Researcher: The surface this minibinder covers is a stretch of strands and adjoining loops on a MoaD/ThiS family protein from a candidate division NC10 bacterium.

The target sequence is: MQDTKLGVREPIAVKVVMLGKSTQELVRDPGTTLADILAEQGVSGQMEARVNGETAHPSRRLADRDVVLLVPKIRGGTR

The starting binder is: SPRMRRLRRVYRRFGRKVRRVAAQFADDPVIQMVHRVVPEPAQRNLEGVYQYFGLFLRYVIQEYGEEKAADALALLREVEADRAAQ

The predicted pose of the binder on its target:
Amino acid sequence: MQDTKLGVREPIAVKVVMLGKSTQELVRDPGTTLADILAEQGVSGQMEARVNGETAHPSRRLADRDVVLLVPKIRGGTR
Amino acid sequence: SPRMRRLRRVYRRFGRKVRRVAAQFADDPVIQMVHRVVPEPAQRNLEGVYQYFGLFLRYVIQEYGEEKAADALALLREVEADRAAQ
């Protein structure tokens, strides 16, 4: 099978940096989303997630070599 | 405001030193990304500023170890001592 420039069936490698806690490199199926990583890592709403430094929607599909940063929220709930 | 002046002074003092530490790892895009992101949330009080400098410096030490990250370790100790003096 020739799956050259278009086919991306290979697993992706994603670095998950949980600031103040841990850093992991994960190998996952293509199509894995930010939400999948957050759920799997048990990430609470007390952490802000960024992909490659930018805020991202949980439905965003991750790419090979993406970096997911999980940063503790300083600002507690208000109002 | 006096509170904002104090926050700015502390941020400028340690921010410059943190930037110097980050520059030692200019070839590491993840370190650079963390350095860019971490300072953003620290606007509400001195504890927030200390917390975020600490988060960055601890990350550097975690990734490179105390020997390669000796300057980050020394700075973390300075930050923690300054925080304790508040």

How do they meet?

Modeller: The binder's helix 2 lies across the target's L19, R50, N52, G53, V67 and L69 and reaches I74. Helix 3 covers the target's V17, L19, T23, V71, P72 and I74. Every structure and outcome here is a computed prediction, with no measurement behind it. Each step makes a substitution in the reference, the best binder so far, and is compared with it.

Researcher: In helix 3, the binder's L55 rests against the target's L19 and P72. What does L55E do?

Modeller: It is far inferior by the score, and no reliable bound arrangement emerges. A carboxylate between these nonpolar side chains would probably lose water with nothing to compensate. Leucine stays.

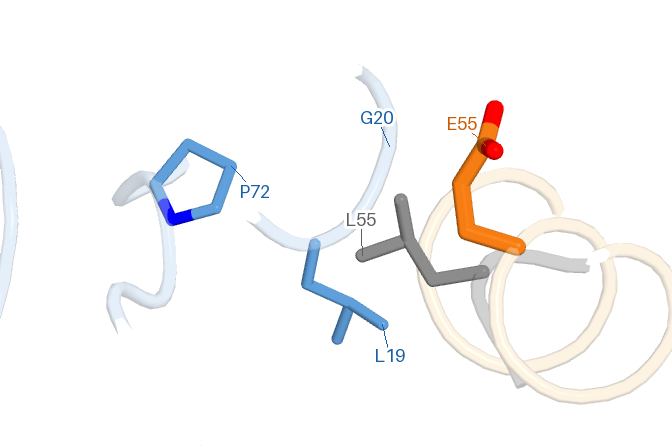
L55E beside the target's L19, G20 and P72, with the old side chain gray, the new one orange and target residues blue. Only one of the repeated predictions is pictured each time, with dashes for its possible hydrogen bonds; the description keeps to bonds found in a majority of the models.

Researcher: F14, in the binder's helix 1, has no consistent contact with the target. What about F14Y?

Modeller: By the score it is superior, and it becomes the reference. Tyrosine makes no lasting contact either, and the binder's P41 leaves the target's I74. The contacts do not explain the gain.

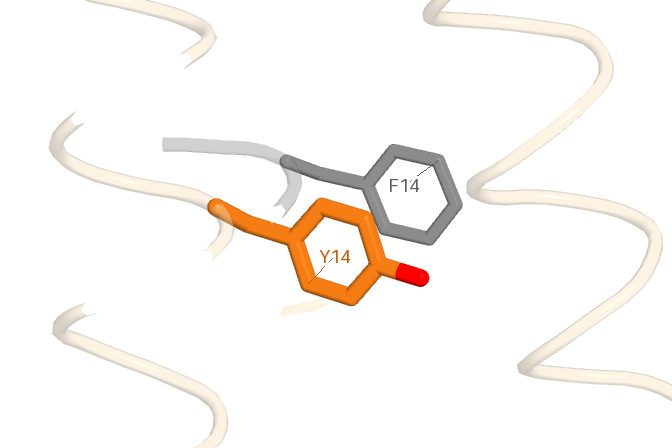
F14Y, with no target residue near enough to draw.

Researcher: Back at the binder's L55, against the target's L19 and P72, how does L55S fare?

Modeller: The variant is far inferior by the score, and its placement on the target is uncertain. Serine is probably too short to cover that nonpolar patch. The reference is unchanged.

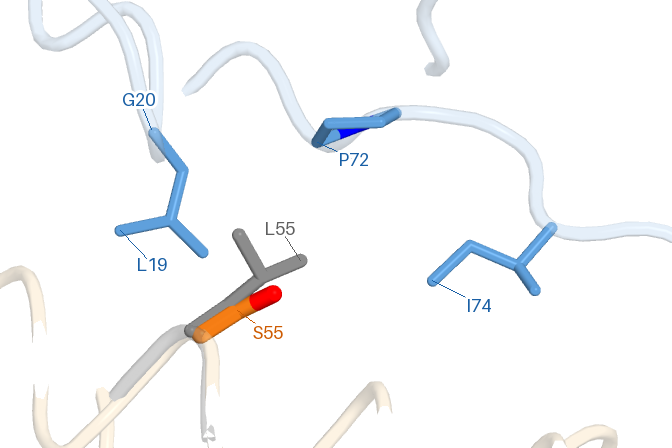
L55S laid onto the earlier design's pose, near the target's L19, G20, P72 and I74.

Researcher: The binder's V34, in helix 2, sits against the target's L19 and L69. What happens with V34H?

Modeller: The score rates it far inferior, with no dependable docking. A larger, polar ring probably fits badly against these leucines, so valine remains.

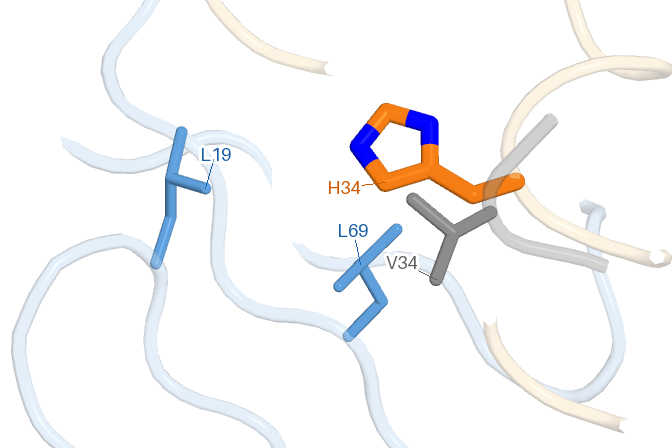
V34H with the target's L19 and L69.

Researcher: R36, in the same helix, only grazes the target's N52 and G53. And R36I?

Modeller: It too is far inferior by the score and is dropped. The model cannot place it with confidence, which the loss of such light contacts does not explain. Branching close to the backbone may disturb the helix here, but that is a guess.

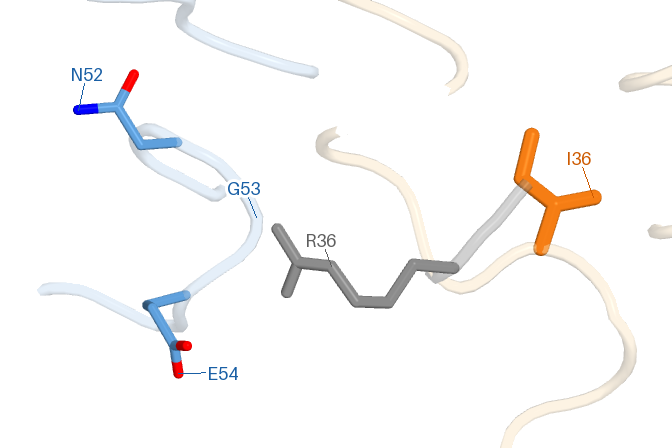
R36I laid onto the earlier design's pose, near the target's N52, G53 and E54.

Researcher: The binder's F25, in helix 1, makes no regular contact with the target. How does F25Y compare?

Modeller: It is superior by the score and is carried forward alongside F14Y. The tyrosine also forms no stable contact. Its hydroxyl might affect the binder's own fold, but the interface offers no explanation.

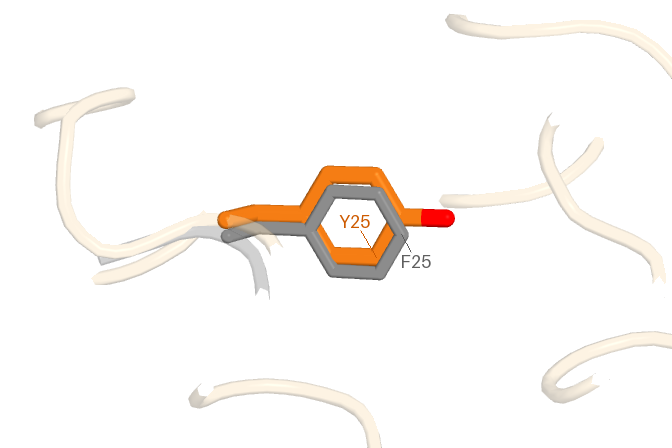
F25Y, with no target residue close enough to show.

Researcher: In helix 2, the binder's M33 lies against the target's N52, G53 and V67. What comes of M33K?

Modeller: By the score this is far inferior, and no trustworthy complex is predicted. Lysine has similar reach but ends in a charge, which probably suits this uncharged patch less than methionine's nonpolar tip. Methionine is kept.

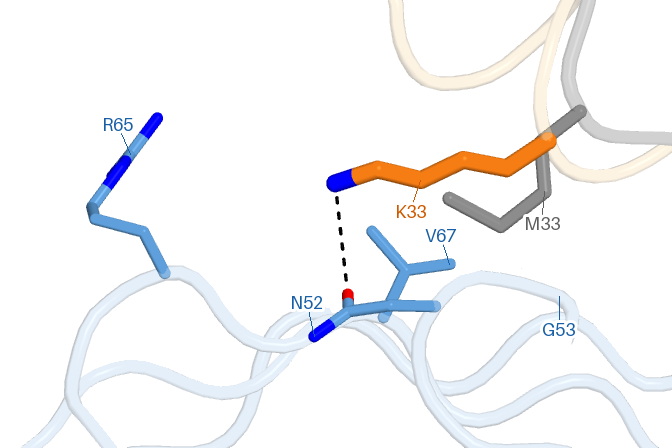
M33K near the target's N52, G53, R65 and V67.

Researcher: N45, in the binder's loop between helices 2 and 3, brushes the target's R75. What does N45R give?

Modeller: A design that is far inferior by the score, so asparagine stays. Arginine reaches the target's G76, but the binder's E40 loses its salt bridge to the target's R50. The binder's Y52 also loses its packing with V71 and its hydrogen bond to the P72 backbone. A long cation beside the target's positively charged tail may push the binder out of position.

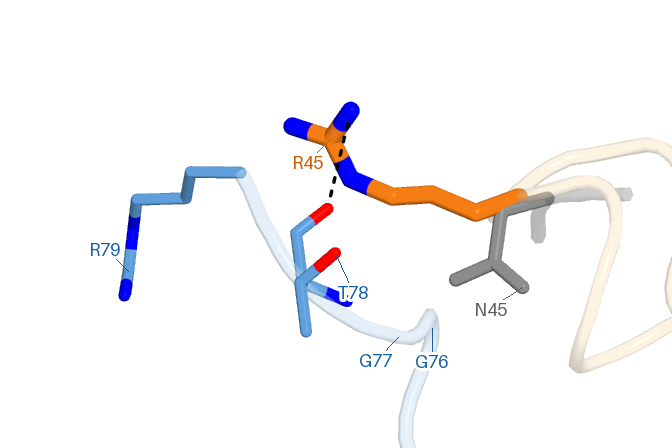
N45R with the target's G76, G77, T78 and R79, the old binder laid onto the new pose.

Researcher: The binder's Y52, in helix 3, nestles against the target's V71 and I74 and hydrogen-bonds to the backbone of P72 and I74. What about Y52I?

Modeller: The score puts it far inferior to the reference, which stands. Isoleucine only skims V71. The binder's N45 gains a hydrogen bond to the target's R75 backbone and its L55 gains contact with L19, but these do not compensate. Nonpolar character alone seems insufficient without tyrosine's reach and hydroxyl.

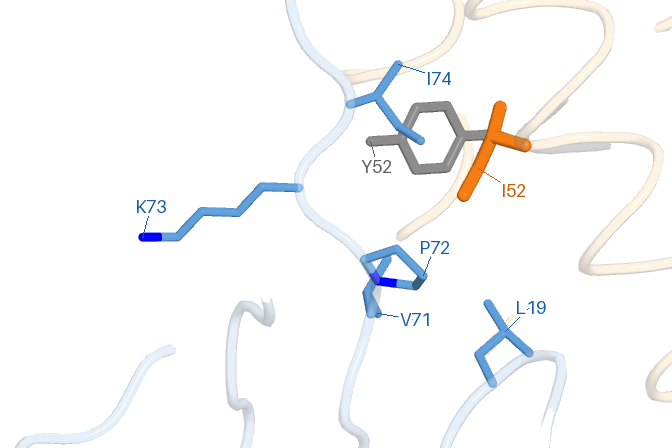
Y52I among the target's L19, V71, P72, K73 and I74.

Researcher: P41, in the binder's helix 2, now has no persistent target contact. How does P41I do?

Modeller: It is superior by the score and joins the two tyrosine substitutions in the reference. Isoleucine settles against the target's E48 and V71. The binder's M33 gains contact with L69, its V37 with G53, and its R44 forms a salt bridge with E48. The larger side chain probably fills unused space, and replacing proline restores a backbone NH that may help the helix seat itself.

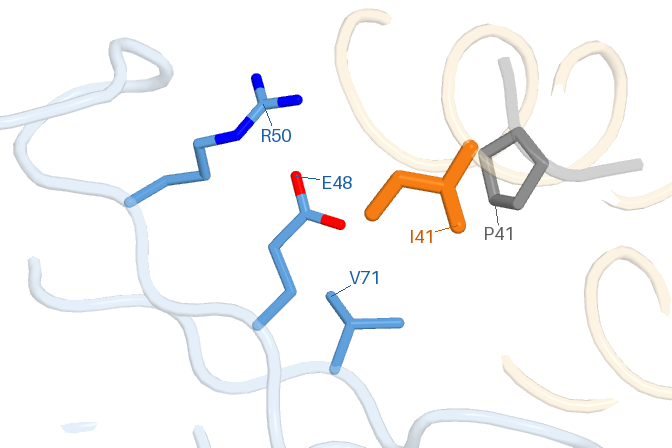
P41I beside the target's E48, R50 and V71.

Researcher: In helix 3, the binder's Q62 hydrogen-bonds to the target's T23. What is the effect of Q62K?

Modeller: It is about level by the score, so glutamine is retained. Lysine bonds to the backbone of the target's K21 instead. At this edge, one polar contact seems to serve about as well as another.

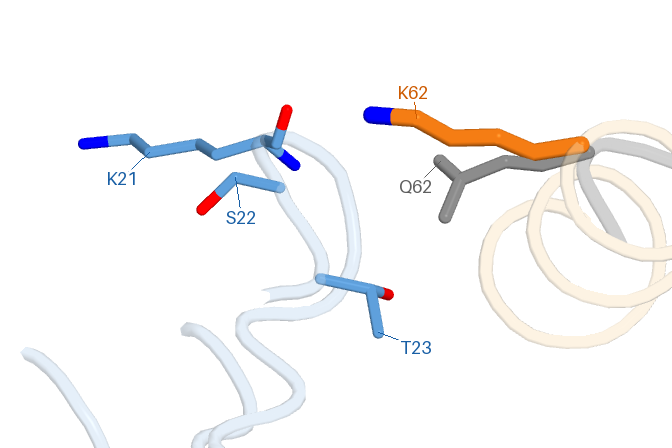
Q62K with the target's K21, S22 and T23.

Researcher: The binder's V37, in helix 2, touches the target's R50, G53 and L69. And V37S?

Modeller: By the score it is far inferior, and valine stays. Serine keeps only R50. The binder's I41 picks up contact with R50, while its E47 leaves the target's G76. A small polar side chain probably leaves L69 and G53 poorly covered.

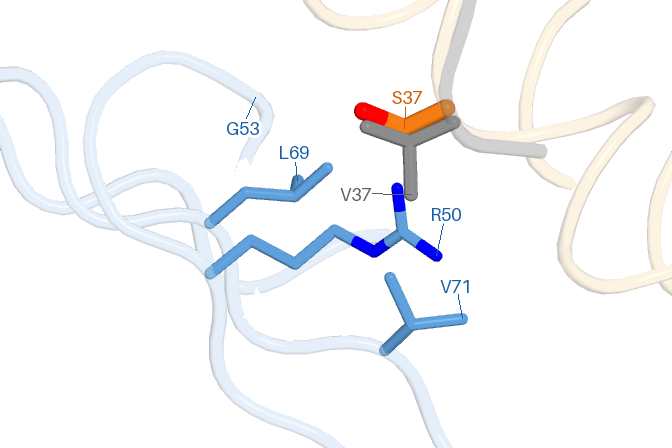
V37S near the target's R50, G53, L69 and V71.

Researcher: With the binder's L55 still against the target's L19 and P72, what does L55V do?

Modeller: It is far inferior by the score and is set aside. Valine holds L19 but misses P72. In the binder's loop, N45 loses a hydrogen bond to the target's I74 backbone and E47 leaves G76. The binder's R44 also moves away from the like-charged R50, without rescuing the design. Valine is nonpolar but apparently too short to span the site.

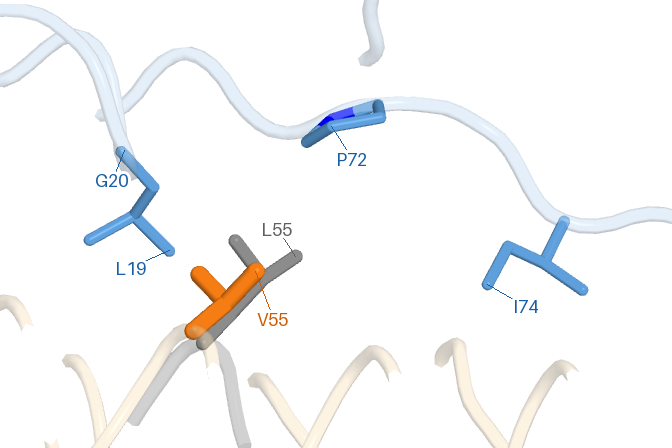
L55V with the target's L19, G20, P72 and I74.

Researcher: The binder's R36 makes only glancing contact with the target's N52 and G53. How about R36W?

Modeller: The score finds the two comparable, so arginine remains. Tryptophan leans on G53 without a clear benefit. The position evidently needs no positive charge and accepts bulk, so neither charge loss nor size alone is likely to account for R36I.

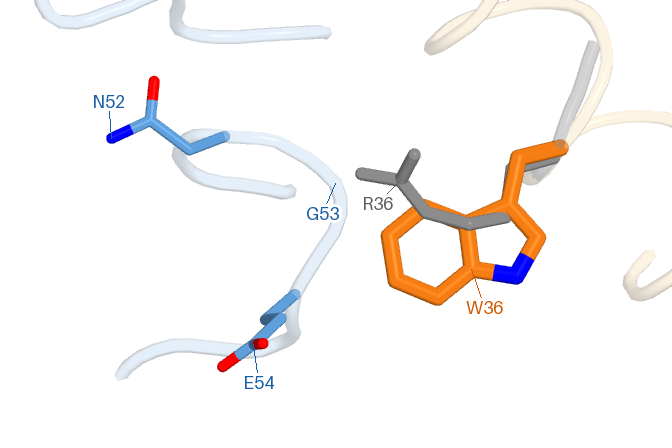
R36W beside the target's N52, G53 and E54.

Researcher: The binder's Y52 has its ring against the target's V71 and I74, and bonds to the P72 and I74 backbone. What follows from Y52S?

Modeller: The result is far inferior by the score, and tyrosine is kept. Serine just grazes I74. The binder's M33 leaves L69, and its R44 loses both the salt bridge to E48 and its closeness to R50. A hydroxyl probably helps here only on a side chain long enough to deliver it.

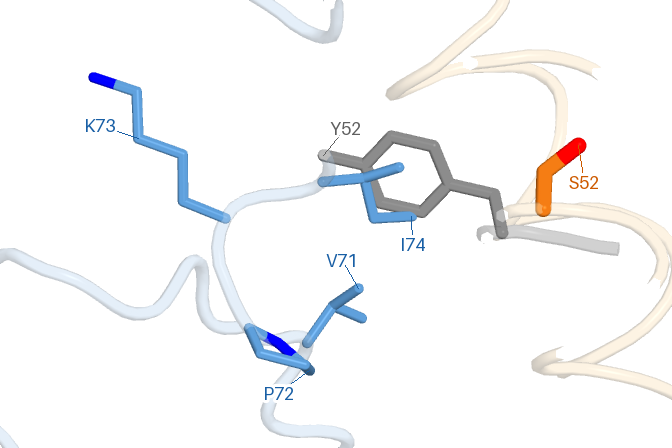
Y52S near the target's V71, P72, K73 and I74.

Researcher: What if the binder's L55, bridging the target's L19 and P72, takes the substitution L55K?

Modeller: By the score it is roughly even with the reference, which keeps leucine. Lysine contacts both L19 and P72. The binder's Q62 gains contact with the target's S22, while its V34 loses L19. Lysine's long hydrocarbon stem can probably stand in for leucine while its charge stays in water. Glutamate, serine and valine all offer less nonpolar reach.

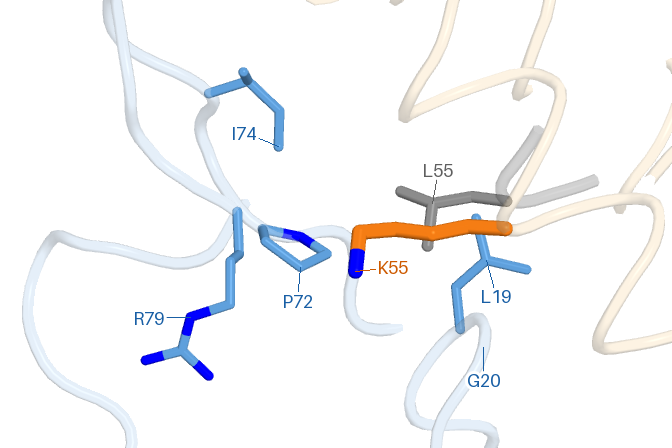
L55K with the target's L19, G20, P72, I74 and R79.

Researcher: The binder's V37 fits against the target's R50, G53 and L69. How does V37I come out?

Modeller: It is essentially tied by the score and is not adopted. Isoleucine touches the same residues. The site seems to have room for an extra carbon but little to gain from it.

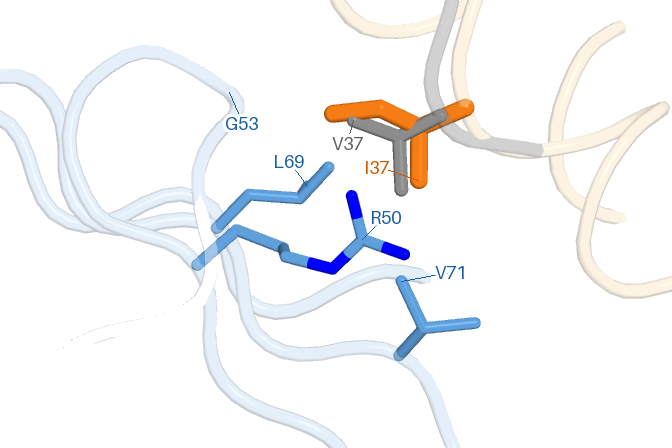
V37I among the target's R50, G53, L69 and V71.

Researcher: The binder's V34 meets the target's L19 and L69. What does V34L bring?

Modeller: The score marks it far inferior, so valine stays. Leucine keeps L19 but loses L69. The binder's V30 leaves V67, and its I41 and R44 both lose E48. Together with histidine, this suggests a tight site where a larger side chain displaces helix 2, even if it is nonpolar.

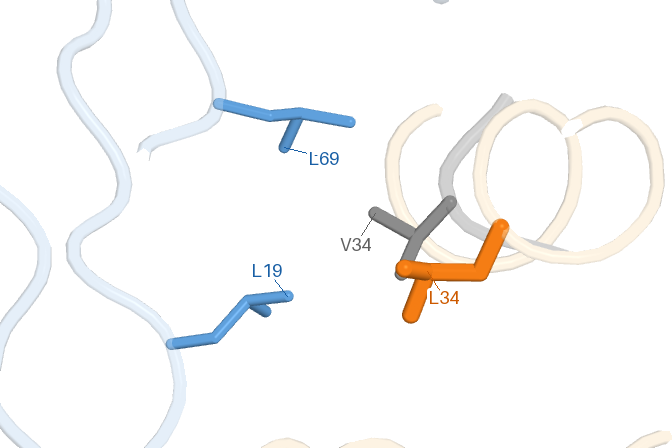
V34L beside the target's L19 and L69.

Researcher: R83, in the binder's helix 4, has no sustained contact with the target. What about R83E?

Modeller: It is much the same by the score, and arginine remains. Glutamate makes no lasting contact either, so the charge reversal is probably too remote to matter.

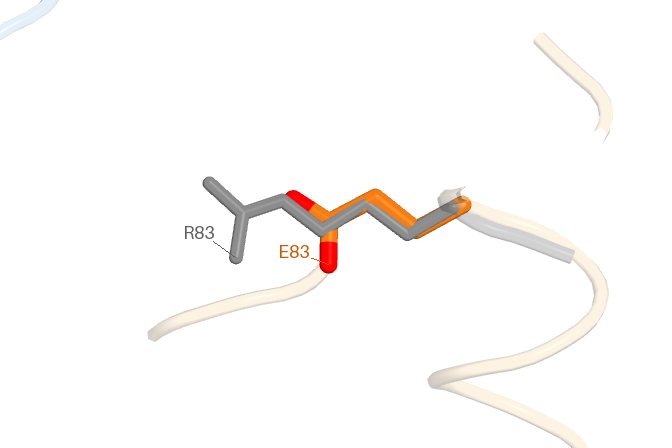
R83E, with no target residue near enough to appear.

Researcher: Which design is best overall?

Modeller: The one carrying F14Y, F25Y and P41I. It is far superior to the starting binder by the score, and its interface is predicted with confidence.

Its sequence is: SPRMRRLRRVYRRYGRKVRRVAAQYADDPVIQMVHRVVPEIAQRNLEGVYQYFGLFLRYVIQEYGEEKAADALALLREVEADRAAQ

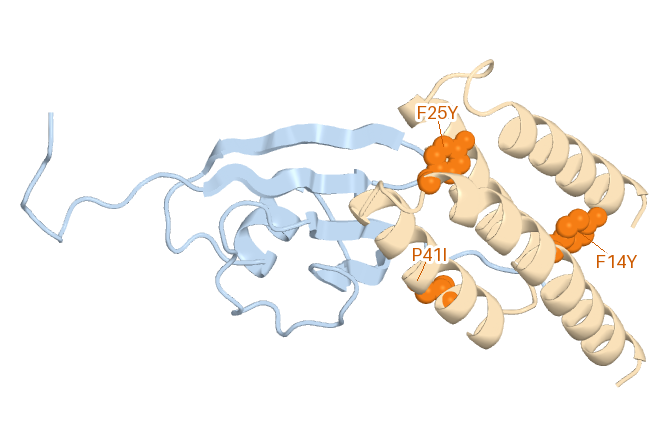
The whole final complex, with the target pale blue, the binder pale orange and the side chains that differ from the start as orange spheres.

Researcher: What does this target want from a binder?

Modeller: The predictions favor closely fitted, mostly nonpolar side chains over its strands. In the binder's helix 2, that means methionine at 33 against the target's N52, G53, V67 and L69, and a compact valine at 34 against L19 and L69. Position 37 takes valine or isoleucine, and isoleucine at 41 covers E48 and V71.

In helix 3, they favor tyrosine at 52, supplying both packing and hydrogen bonds to the target's backbone. Position 55 needs enough nonpolar length to span L19 and P72, from leucine or lysine's stem. The binder's V30, Q51 and Y59 add packing, and its E40 and R44 pair with the target's R50 and E48, though none of these is varied. Tyrosines at binder positions 14 and 25 are favored for reasons the contacts do not reveal, while 62 and 83 tolerate the charges tried.

The predictions argue against lysine at 33, larger side chains at 34, isoleucine at 36, serine at 37, arginine at 45, smaller replacements at 52, and short or acidic side chains at 55.